Design review of an antibody Fv against phosphocarrier protein HPr

The binder covered a patch of HPr from Mycoplasmatota formed by two helices and the neighbouring strands and loops, with a largely hydrophobic centre and charged residues at the rim. All structures and binding outcomes here came from computation, and none was measured.

Target sequence: MKQHRFVISSKEGLHARPAAKLSQLASTYQDRIDIIYEDCQMTLKSIIGVMSLGIPEGAEFYIQVEGRNEDEMISRVQNLLLEEGLIE

Starting Fv: VH: QVQLQQSGPGLVKPSQTLSLTCGISGDSIDDDGQASNWLRQSPSRGLEWLGRTFYLEKWINDYAVSMKSRITINPDTSRNQFSLQLNSVTPEDTAVYYCARPYFKGKGRGPHGLAVWGRGTLVTVSS VL: QSVLTQPPSASGTPGQRVTISCSGSSSNIGGFGLNWYQQVPGKPPKLLIYYNNKRASGVSDRFSGSKSGTSASLAISGLQSEDEADYYCEALDGNDSGEVFGGGTKLTVL

Co-folded model of the target and the binder:
């Protein structure tokens, strides 16, 4: 199991479009991958669930991966967040 | 003042296809993060979520696992409506069917719940 | 068998405070916010509470919600005869199966 901390730098937060891209990426992973925000832990694979979190600018959240190729999956998530301008 | 208008037949024979339509006024079916849902309610099973459709770069459908082999939900952006088709019905599919949507256009935390409901359509599956 | 568990009935007298419980798991209530609906016979459900404790527009402040771990509670203070209805809890299902509902609680005002 690997857990990685991220902090949103985008003024719009983790809004619908990047949330959908993140969930689509997560859906390619065969094993467990979750997003953790405050007291909520849920699968990253649910587009509607991730959209519903509404993570704002400056907020921290975690991605938790439990399965095969955990380090690779964390790197893909980080690269997506960078590409979408959500983190620095 | 978002409203949902349901239509469709109230009597369906076993083995046929149940087909219902829900029109949306005061909102757009393809607004980001605004899922259009179908549910049903019966005395024996209570409230059941059947599925939803929503738009994010493409149309996405989620179906209840128990229903996914028989259910289709289709959006129609030109008419601002969405449909339910449930194949191969049995008397156990007799229920009041509802369409429902959330209502919130700003950013928020967590799920917003189903704020807008159709009036319901009683569908009886009988010979 | 509902995924979310509610008592089948509850009762109180006018002016009392009543609570209705809802129990789930880490994959639903534990991972997502919990919503509450009121249903008067012959009408569709009405959203009362969303995301654990937020009142929907137009809902009286006599209604309040709370969540602790995988359990949630709806409280109705100053009970009135019009509160006699069925009450349902609901949450997203974190395993991509969509929405899950409780079996409902019939509230009787004595």
């Amino acid at each position: 199991m690997k857990q990685h901390r991220f902090v949103i730098s985008s003024k719009e937060g983790l809004h619908a479009r990047p949330a959908a891209k993140l969930s689509q990426l997560a859906s390619t992973y065969q094993d467990r991958i979750d997003i953790i925000y405050e007291d909520c832990q849920m699968t990253l694979k649910s587009i509607i669930g991730v959209m519903s979190l509404g993570i704002p600018e400056g907020a921290e959240f975690y991605i938790q991966v439990e399965g095969r190729n955990e380090d690779e999956m964390i790197s893909r998530v980080q690269n997506l967040l960078l590409e979408e301008g959500l983190i620095e | 003042q978002v409203q949902l208008q349901q239509s469709g037949p109230g009597l369906v024979k076993p083995s046929q296809t149940l087909s219902l339509t829900c029109g949306i006024s005061g909102d757009s079916i393809d607004d980001d993060g605004q899922a259009s849902n179908w549910l049903r309610q019966s005395p024996s099973r209570g409230l059941e979520w059947l599925g939803r459709t929503f738009y994010l770069e493409k149309w996405i459908n989620d179906y209840a696992v128990s229903m996914k082999s028989r259910i289709t939900i289709n959006p129609d952006t030109s008419r601002n409506q969405f449909s339910l088709q449930l194949n191969s019905v049995t008397p156990e599919d007799t229920a009041v069917y509802y369409c429902a949507r959330p209502y919130f256009k700003g950013k928020g935390r967590g799920p917003h719940g189903l704020a807008v409901w159709g009036r319901g359509t009683l569908v009886t599956v009988s010979s | 068998q509902s995924v979310l568990t509610q008592p089948p009935s509850a009762s109180g007298t006018p002016g009392q405070r009543v609570t209705i419980s809802c129990s789930g798991s880490s994959s639903n209530i534990g991972g997502f916010g919990l919503n509450w609906y009121q249903q008067v016979p012959g009408k569709p459900p009405k959203l009362l509470i969303y995301y654990n404790n937020k009142r929907a527009s137009g809902v009286s402040d006599r209604f309040s919600g709370s969540k602790s771990g995988t359990s949630a509670s709806l409280a109705i203070s100053g009970l009135q005869s019009e509160d006699e209805a069925d009450y349902y809890c609901e949450a997203l299902d974190g395993n991509d199966s969509g929405e899950v509902f409780g079996g409902g609680t019939k509230l009787t005002v004595l």

Residues are numbered sequentially along each chain, not by an antibody scheme. At the start, heavy-chain CDR-H2 lay against target Ala16, Arg17, Ala20, Ile47, Ile48 and Met51, while CDR-H3 reached Tyr37, Glu38 and Pro56. The light chain met target Cys40, Met42, Ile48 and Gly49. Each mutant was made from, and compared with, the best design so far, called the parent sequence.

Mutant 1. When light-chain Gly94 to Thr was introduced, predicted binding tightened. This CDR-L3 position only grazed target Thr43 before and after, and heavy-chain Glu57 lost its salt bridge to target Arg17, so the contacts did not explain the gain. The substitution was carried forward.

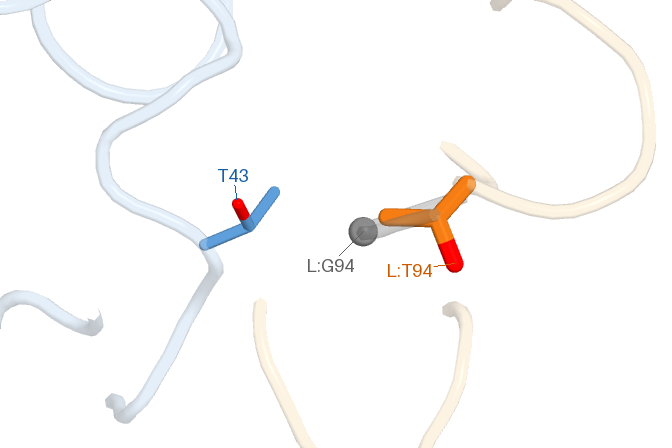
Light-chain Gly94 to Thr beside target Thr43, with the old side chain gray, the new one orange and target residues blue, as in all close-ups. Only one of the repeated predictions is pictured each time, with dashes for its possible hydrogen bonds; the description keeps to bonds found in a majority of the models.

Mutant 2. Heavy-chain Leu56 to Ile, compared with the parent sequence, produced about equivalent predicted binding. In CDR-H2, Ile still lay against target Ala20 and Met51 but left Ala16, while heavy-chain Glu57 regained its salt bridge. A similar aliphatic side chain apparently served this nonpolar spot equally well. Leu was retained.

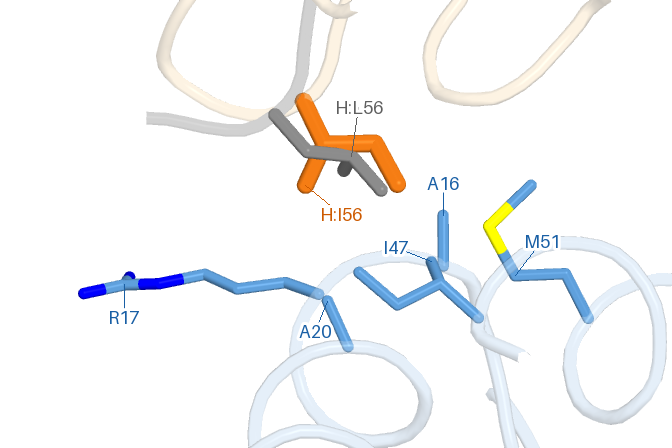
Heavy-chain Leu56 to Ile, with target Ala16, Ala20 and Met51.

Mutant 3. Heavy-chain Gly33 to Glu, Arg52 to Asn and Gly110 to Trp were together strongly unfavorable for predicted binding, and no reliable complex emerged. The glycines, in CDR-H1 and CDR-H3, had both skirted target Met51, and heavy-chain Arg52 had rested on target Ile48. Crowding or lost packing could have been responsible. The parent sequence stood.

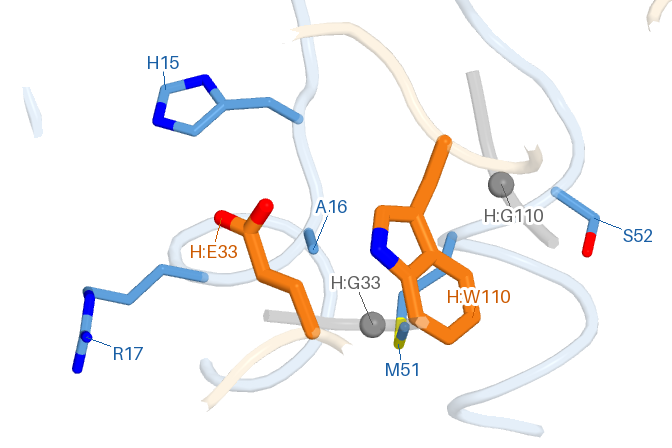
Heavy-chain Gly33 to Glu and Gly110 to Trp, with target Ala16, Met51 and Ser52.

Mutant 4. For this binder, heavy-chain His112 to Arg with light-chain Gly31 to Asn and Ser97 to Asp helped predicted binding. Heavy-chain Arg112 kept the contact with target Ser52. Light-chain Asn31, in CDR-L1, turned a glancing approach into packing against target Met42. Light-chain Asp97, a CDR-L3 position previously unengaged, hydrogen-bonded to target Ser46 and met Ile48. The added contacts plausibly helped, though no substitution was isolated. All three were kept.

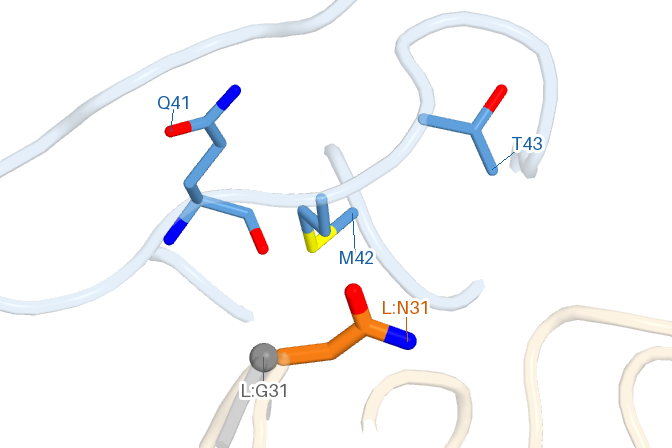
Light-chain Gly31 to Asn, with target Gln41, Met42 and Thr43.

Mutant 5. The variant with heavy-chain Gly33 to Val and light-chain Asn31 to Leu and Asp97 to Thr lost much of its predicted affinity and was discarded. It could not be placed with confidence. It had altered both newly engaged light-chain residues and enlarged a glycine near the target, and any of these could have mattered.

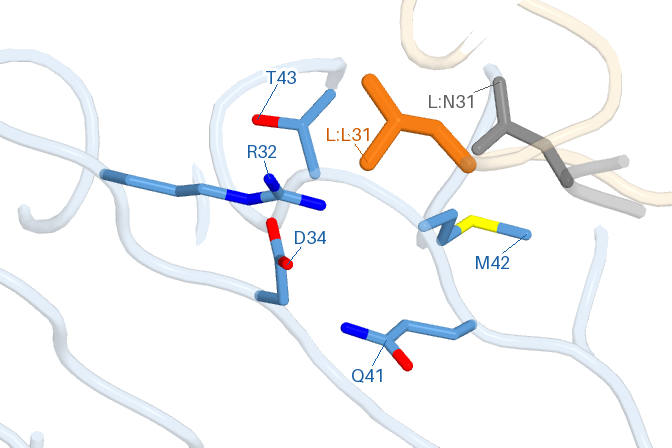
Light-chain Asn31 to Leu, with target Gln41, Met42 and Thr43.

Mutant 6. Introducing heavy-chain Asp32 to Glu and Pro102 to Glu with light-chain Thr94 to Ser made predicted binding far looser, with no dependable structure. Heavy-chain Asp32 had formed a salt bridge with target Arg17, while the other two sites had little or no contact. Replacing the proline may have unsettled CDR-H3. Nothing was kept.

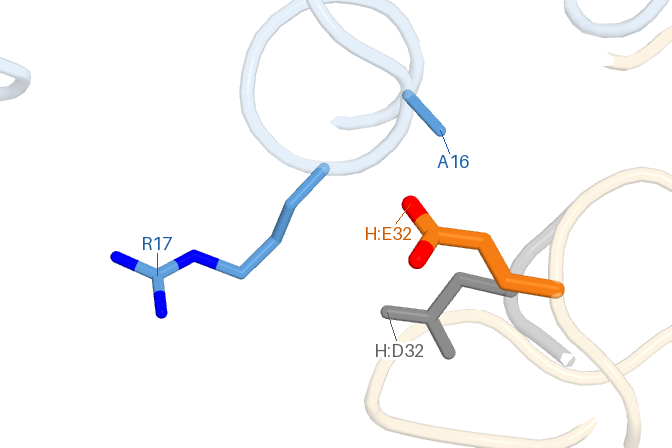
Heavy-chain Asp32 to Glu, with target Ala16 and Arg17.

Mutant 7. Heavy-chain Leu56 to Glu with light-chain Gly30 to Arg and Thr94 to Ile produced much looser predicted binding than the parent sequence, which was retained. The binding geometry was unresolved. Heavy-chain Leu56 had covered target Ala16 and Arg17, and a carboxylate may have suited that partly nonpolar spot poorly. The light-chain sites had only brushed target Gln41 and Thr43.

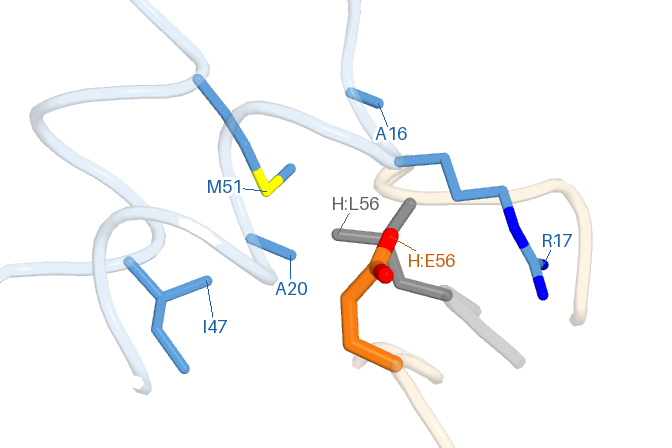
Heavy-chain Leu56 to Glu, with target Ala16, Arg17 and Ala20.

Mutant 8. Heavy-chain Phe54 to Tyr and Pro111 to Arg were jointly favorable for predicted binding. Tyr preserved the aromatic contact with target Ile48 and Met51. Where Pro had made no lasting contact, Arg lay along target Met51 and Ser52 and formed a backbone-to-backbone hydrogen bond with Ser52. Its long side chain, and a backbone NH that proline lacks, may have helped seat CDR-H3. Light-chain Lys54 also gained a hydrogen bond to the target Glu38 backbone. This became the parent sequence.

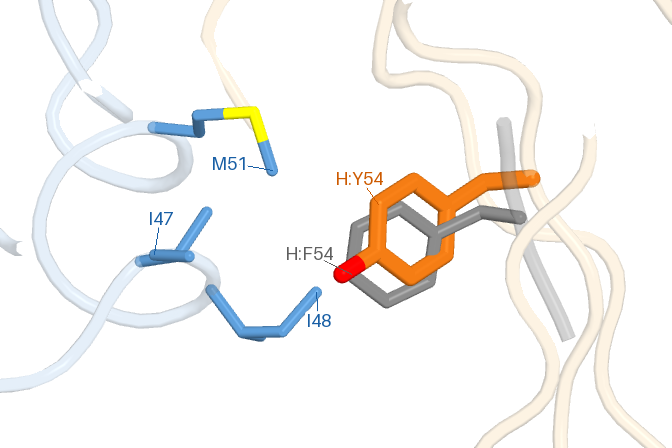
Heavy-chain Phe54 to Tyr, with target Ile47, Ile48 and Met51.

Mutant 9. For this binder, heavy-chain Arg52 to Ile with light-chain Phe32 to Thr severely hindered predicted binding. Ile still met target Ile48, but Thr reached only Met42, where Phe had also covered Thr43, Ser46 and Gly49. The Fv shifted, and heavy-chain Tyr54 lost target Ile48. Thr may have been too short, though either substitution could have caused the shift. Neither was kept.

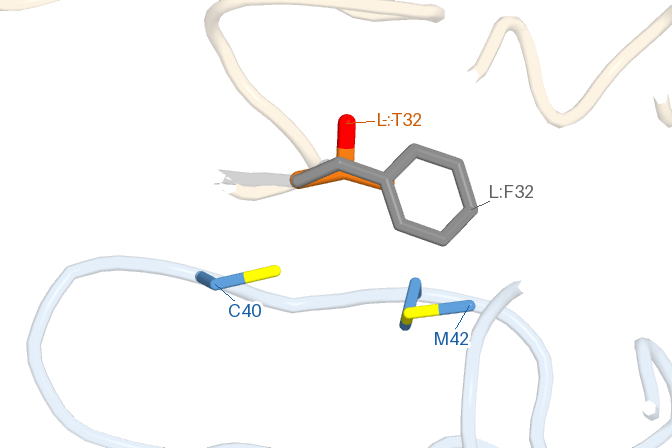
Light-chain Phe32 to Thr, with target Cys40 and Met42 and the old binder overlaid on the new pose.

Mutant 10. The variant with heavy-chain Tyr54 to Gly and light-chain Phe32 to Ile lost a great deal of predicted affinity and was dropped. Gly gave up target Ile48 and Met51, Ile held only Met42 and Gly49, and the Fv moved. Removing both aromatic rings probably left the hydrophobic centre poorly covered.

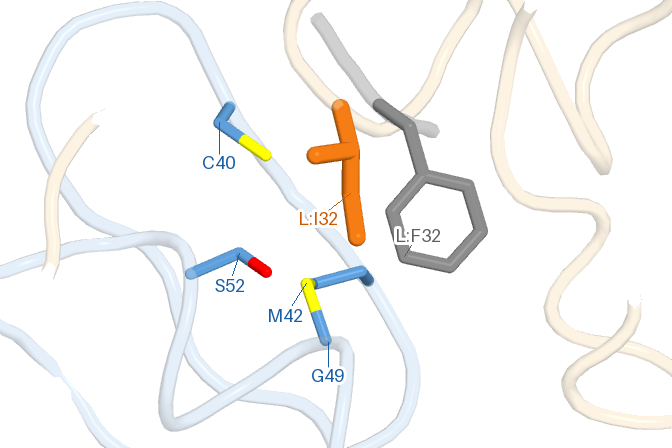
Light-chain Phe32 to Ile, with target Met42 and Gly49 and the old binder overlaid on the new pose.

Mutant 11. When light-chain Asn31 to Val was introduced alone, predicted binding became far looser. In this parent sequence, Asn lay against target Thr43 and shared a backbone-to-backbone hydrogen bond with it, whereas Val merely brushed Gln41 and Met42. Because the bond involved the main chain, Asn probably supported a loop shape that the β-branched Val did not. Asn stayed.

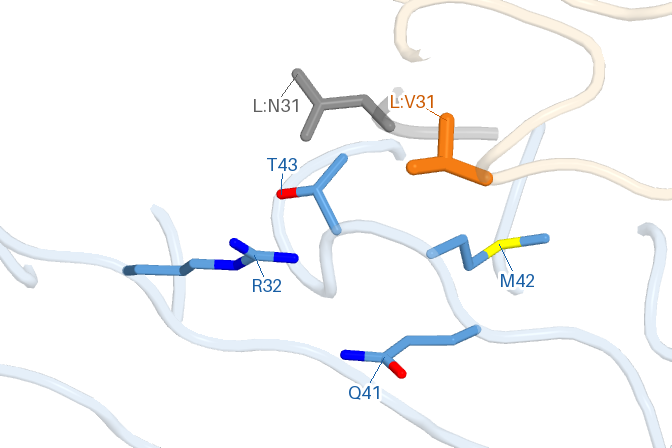
Light-chain Asn31 to Val, with target Gln41, Met42 and Thr43.

Mutant 12. Heavy-chain Gly33 to Leu with light-chain Tyr51 to Glu and Leu92 to Ile produced much weaker predicted binding than the parent sequence. In CDR-L2, Tyr had contacted target Cys40, Ser52 and Leu53 and hydrogen-bonded to the latter two, and Glu kept none of this. Heavy-chain Leu33 gained target Ala16, Arg17 and Ala20, and light-chain Ile92 added Ser52 to Ile48, but the Fv was displaced. The new packing apparently did not compensate, and the mutant was dropped.

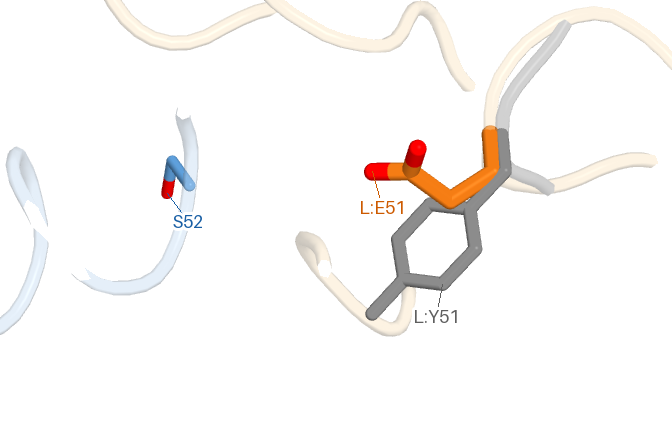
Light-chain Tyr51 to Glu, with target Ser52 and the old binder overlaid on the new pose.

Mutant 13. Heavy-chain Asp32 to Glu, Arg111 to Pro and Arg112 to Glu were highly unfavorable for predicted binding and were not kept. Heavy-chain Glu32 preserved the salt bridge to target Arg17. In CDR-H3, Pro111 lost target Met51 and the Ser52 hydrogen bond, and Glu112 fell out of contact. Light-chain Tyr51 and Lys54 also lost hydrogen bonds, suggesting that CDR-H3 helped position the light chain.

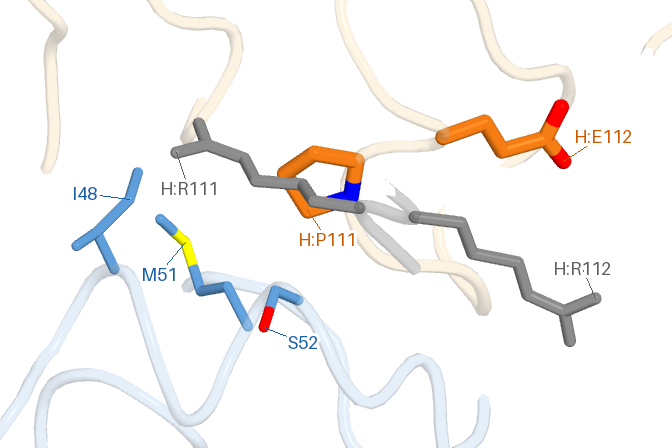
Heavy-chain Arg111 to Pro and Arg112 to Glu, with target Met51 and Ser52.

Mutant 14. For this binder, heavy-chain Arg111 to Gly alone greatly hindered predicted binding. Gly only grazed target Ser52, without the Met51 contact or the backbone hydrogen bond. Since Gly has a backbone NH, the Arg side chain itself appeared to matter, through packing or by steadying the loop. Arg was retained.

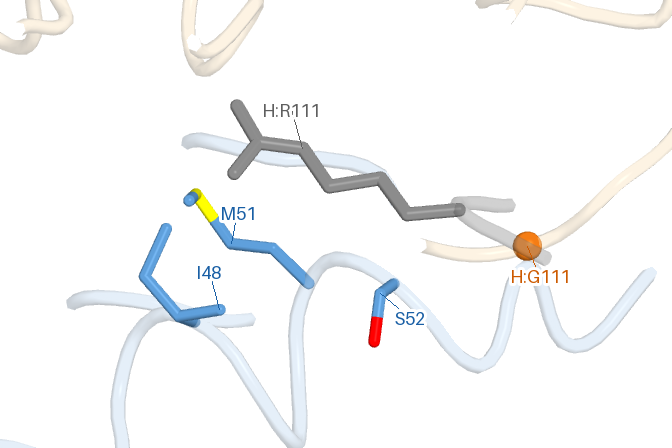
Heavy-chain Arg111 to Gly, with target Ile48, Met51 and Ser52.

Mutant 15. The heavy-chain Arg109 to Lys variant roughly kept its predicted affinity. By now this CDR-H3 Arg only skimmed target Met51 and Gly54, so a like-charged replacement with no persistent contact probably gave up little. The parent sequence was unchanged.

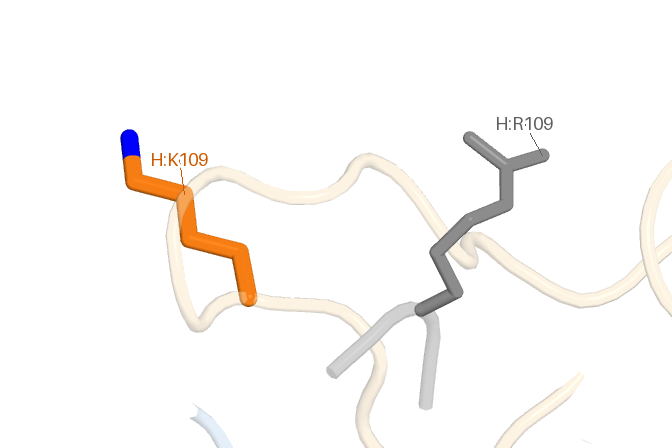
Heavy-chain Arg109 to Lys, with the old binder overlaid on the new pose and no target residue close enough to draw.

Mutant 16. Introducing heavy-chain Leu56 to Phe and light-chain Asn31 to His loosened predicted binding sharply. Phe left target Ala16 and Arg17 for Ala20, Lys21 and Gln24, while His traded Thr43 and its hydrogen bond for Cys40. The Fv shifted, and heavy-chain Tyr54 and Arg111 both lost target Met51. Either larger ring may have forced the move, and neither was kept.

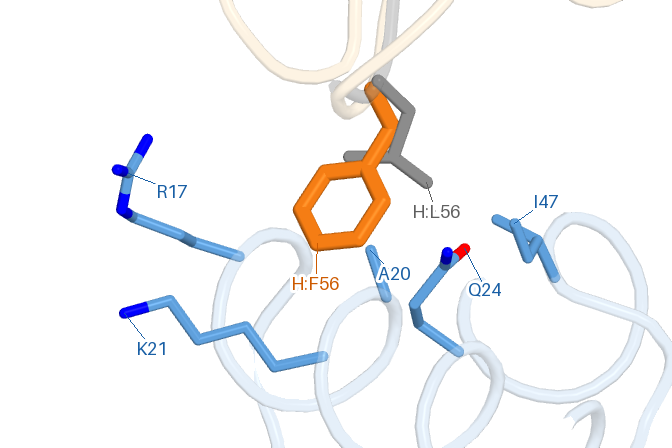
Heavy-chain Leu56 to Phe, with target Ala20, Lys21 and Gln24 and the old binder overlaid on the new pose.

Mutant 17. Light-chain Phe32 to Met and Gly98 to Ala, compared with the parent sequence, produced tighter predicted binding. Met contacted only target Met42, and position 98 of CDR-L3 stayed unengaged. Heavy-chain Asp32 gained target His15 and a hydrogen bond to the Ala16 backbone, and heavy-chain Leu56 added Ala20, but heavy-chain Arg111 lost Met51 and its Ser52 hydrogen bond. The contacts only partly explained the gain. Flexible Met may have allowed a better fit, or Ala may have steadied its loop. Both were kept.

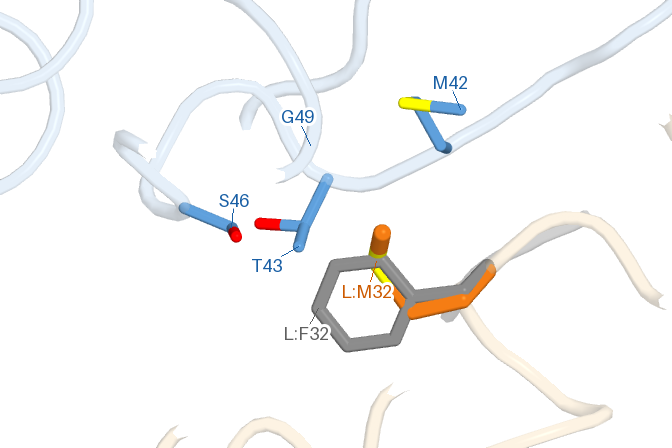
Light-chain Phe32 to Met, with target Met42, Thr43, Ser46 and Gly49.

Mutant 17 was the best design overall, with a confidently modelled interface and far better predicted binding than the start. It had acquired heavy-chain Tyr54, Arg111 and Arg112 and light-chain Asn31, Met32, Thr94, Asp97 and Ala98.

Final Fv: VH: QVQLQQSGPGLVKPSQTLSLTCGISGDSIDDDGQASNWLRQSPSRGLEWLGRTYYLEKWINDYAVSMKSRITINPDTSRNQFSLQLNSVTPEDTAVYYCARPYFKGKGRGRRGLAVWGRGTLVTVSS VL: QSVLTQPPSASGTPGQRVTISCSGSSSNIGNMGLNWYQQVPGKPPKLLIYYNNKRASGVSDRFSGSKSGTSASLAISGLQSEDEADYYCEALDTNDDAEVFGGGTKLTVL

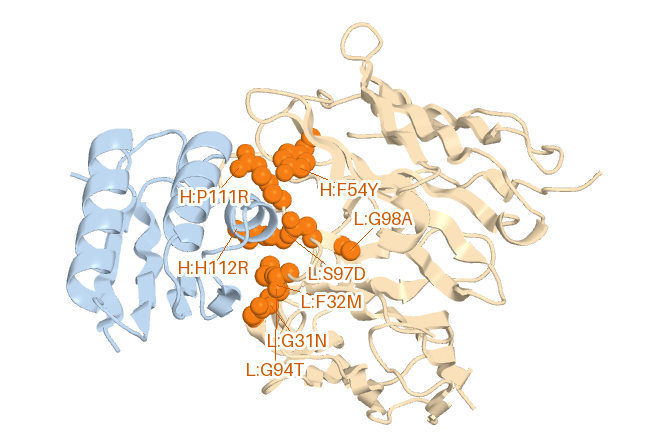
The final complex, with the target pale blue, the binder pale orange and side chains that differ from the start as orange spheres.

The predictions favored covering target Ile48 and Met51 with an aromatic residue at heavy-chain 54, with heavy-chain Arg52 and light-chain Leu92 also against Ile48. Around target Ala16 and Arg17, they favored Leu or Ile at heavy-chain 56, flanked by acidic heavy-chain Asp32 and Glu57. Target Met42 and Thr43 suited light-chain Asn31 and an unbranched hydrophobe, Met or Phe, at light-chain 32. The backbone of target Ser52 and Leu53 took hydrogen bonds from light-chain Tyr51 and heavy-chain Arg112, and that of Glu38 from light-chain Lys54. Arg was also preferred at heavy-chain 111, although its final role was unclear.

The clearest substitutions to avoid were light-chain Asn31 to Val and heavy-chain Arg111 to Gly, each predicted to be very costly alone. The predictions also disfavored enlarging heavy-chain Gly33, placing Glu or Phe at heavy-chain 56, placing Thr or Ile at light-chain 32, and removing the ring of heavy-chain Tyr54 or light-chain Tyr51, though these were seen only in combination with other substitutions.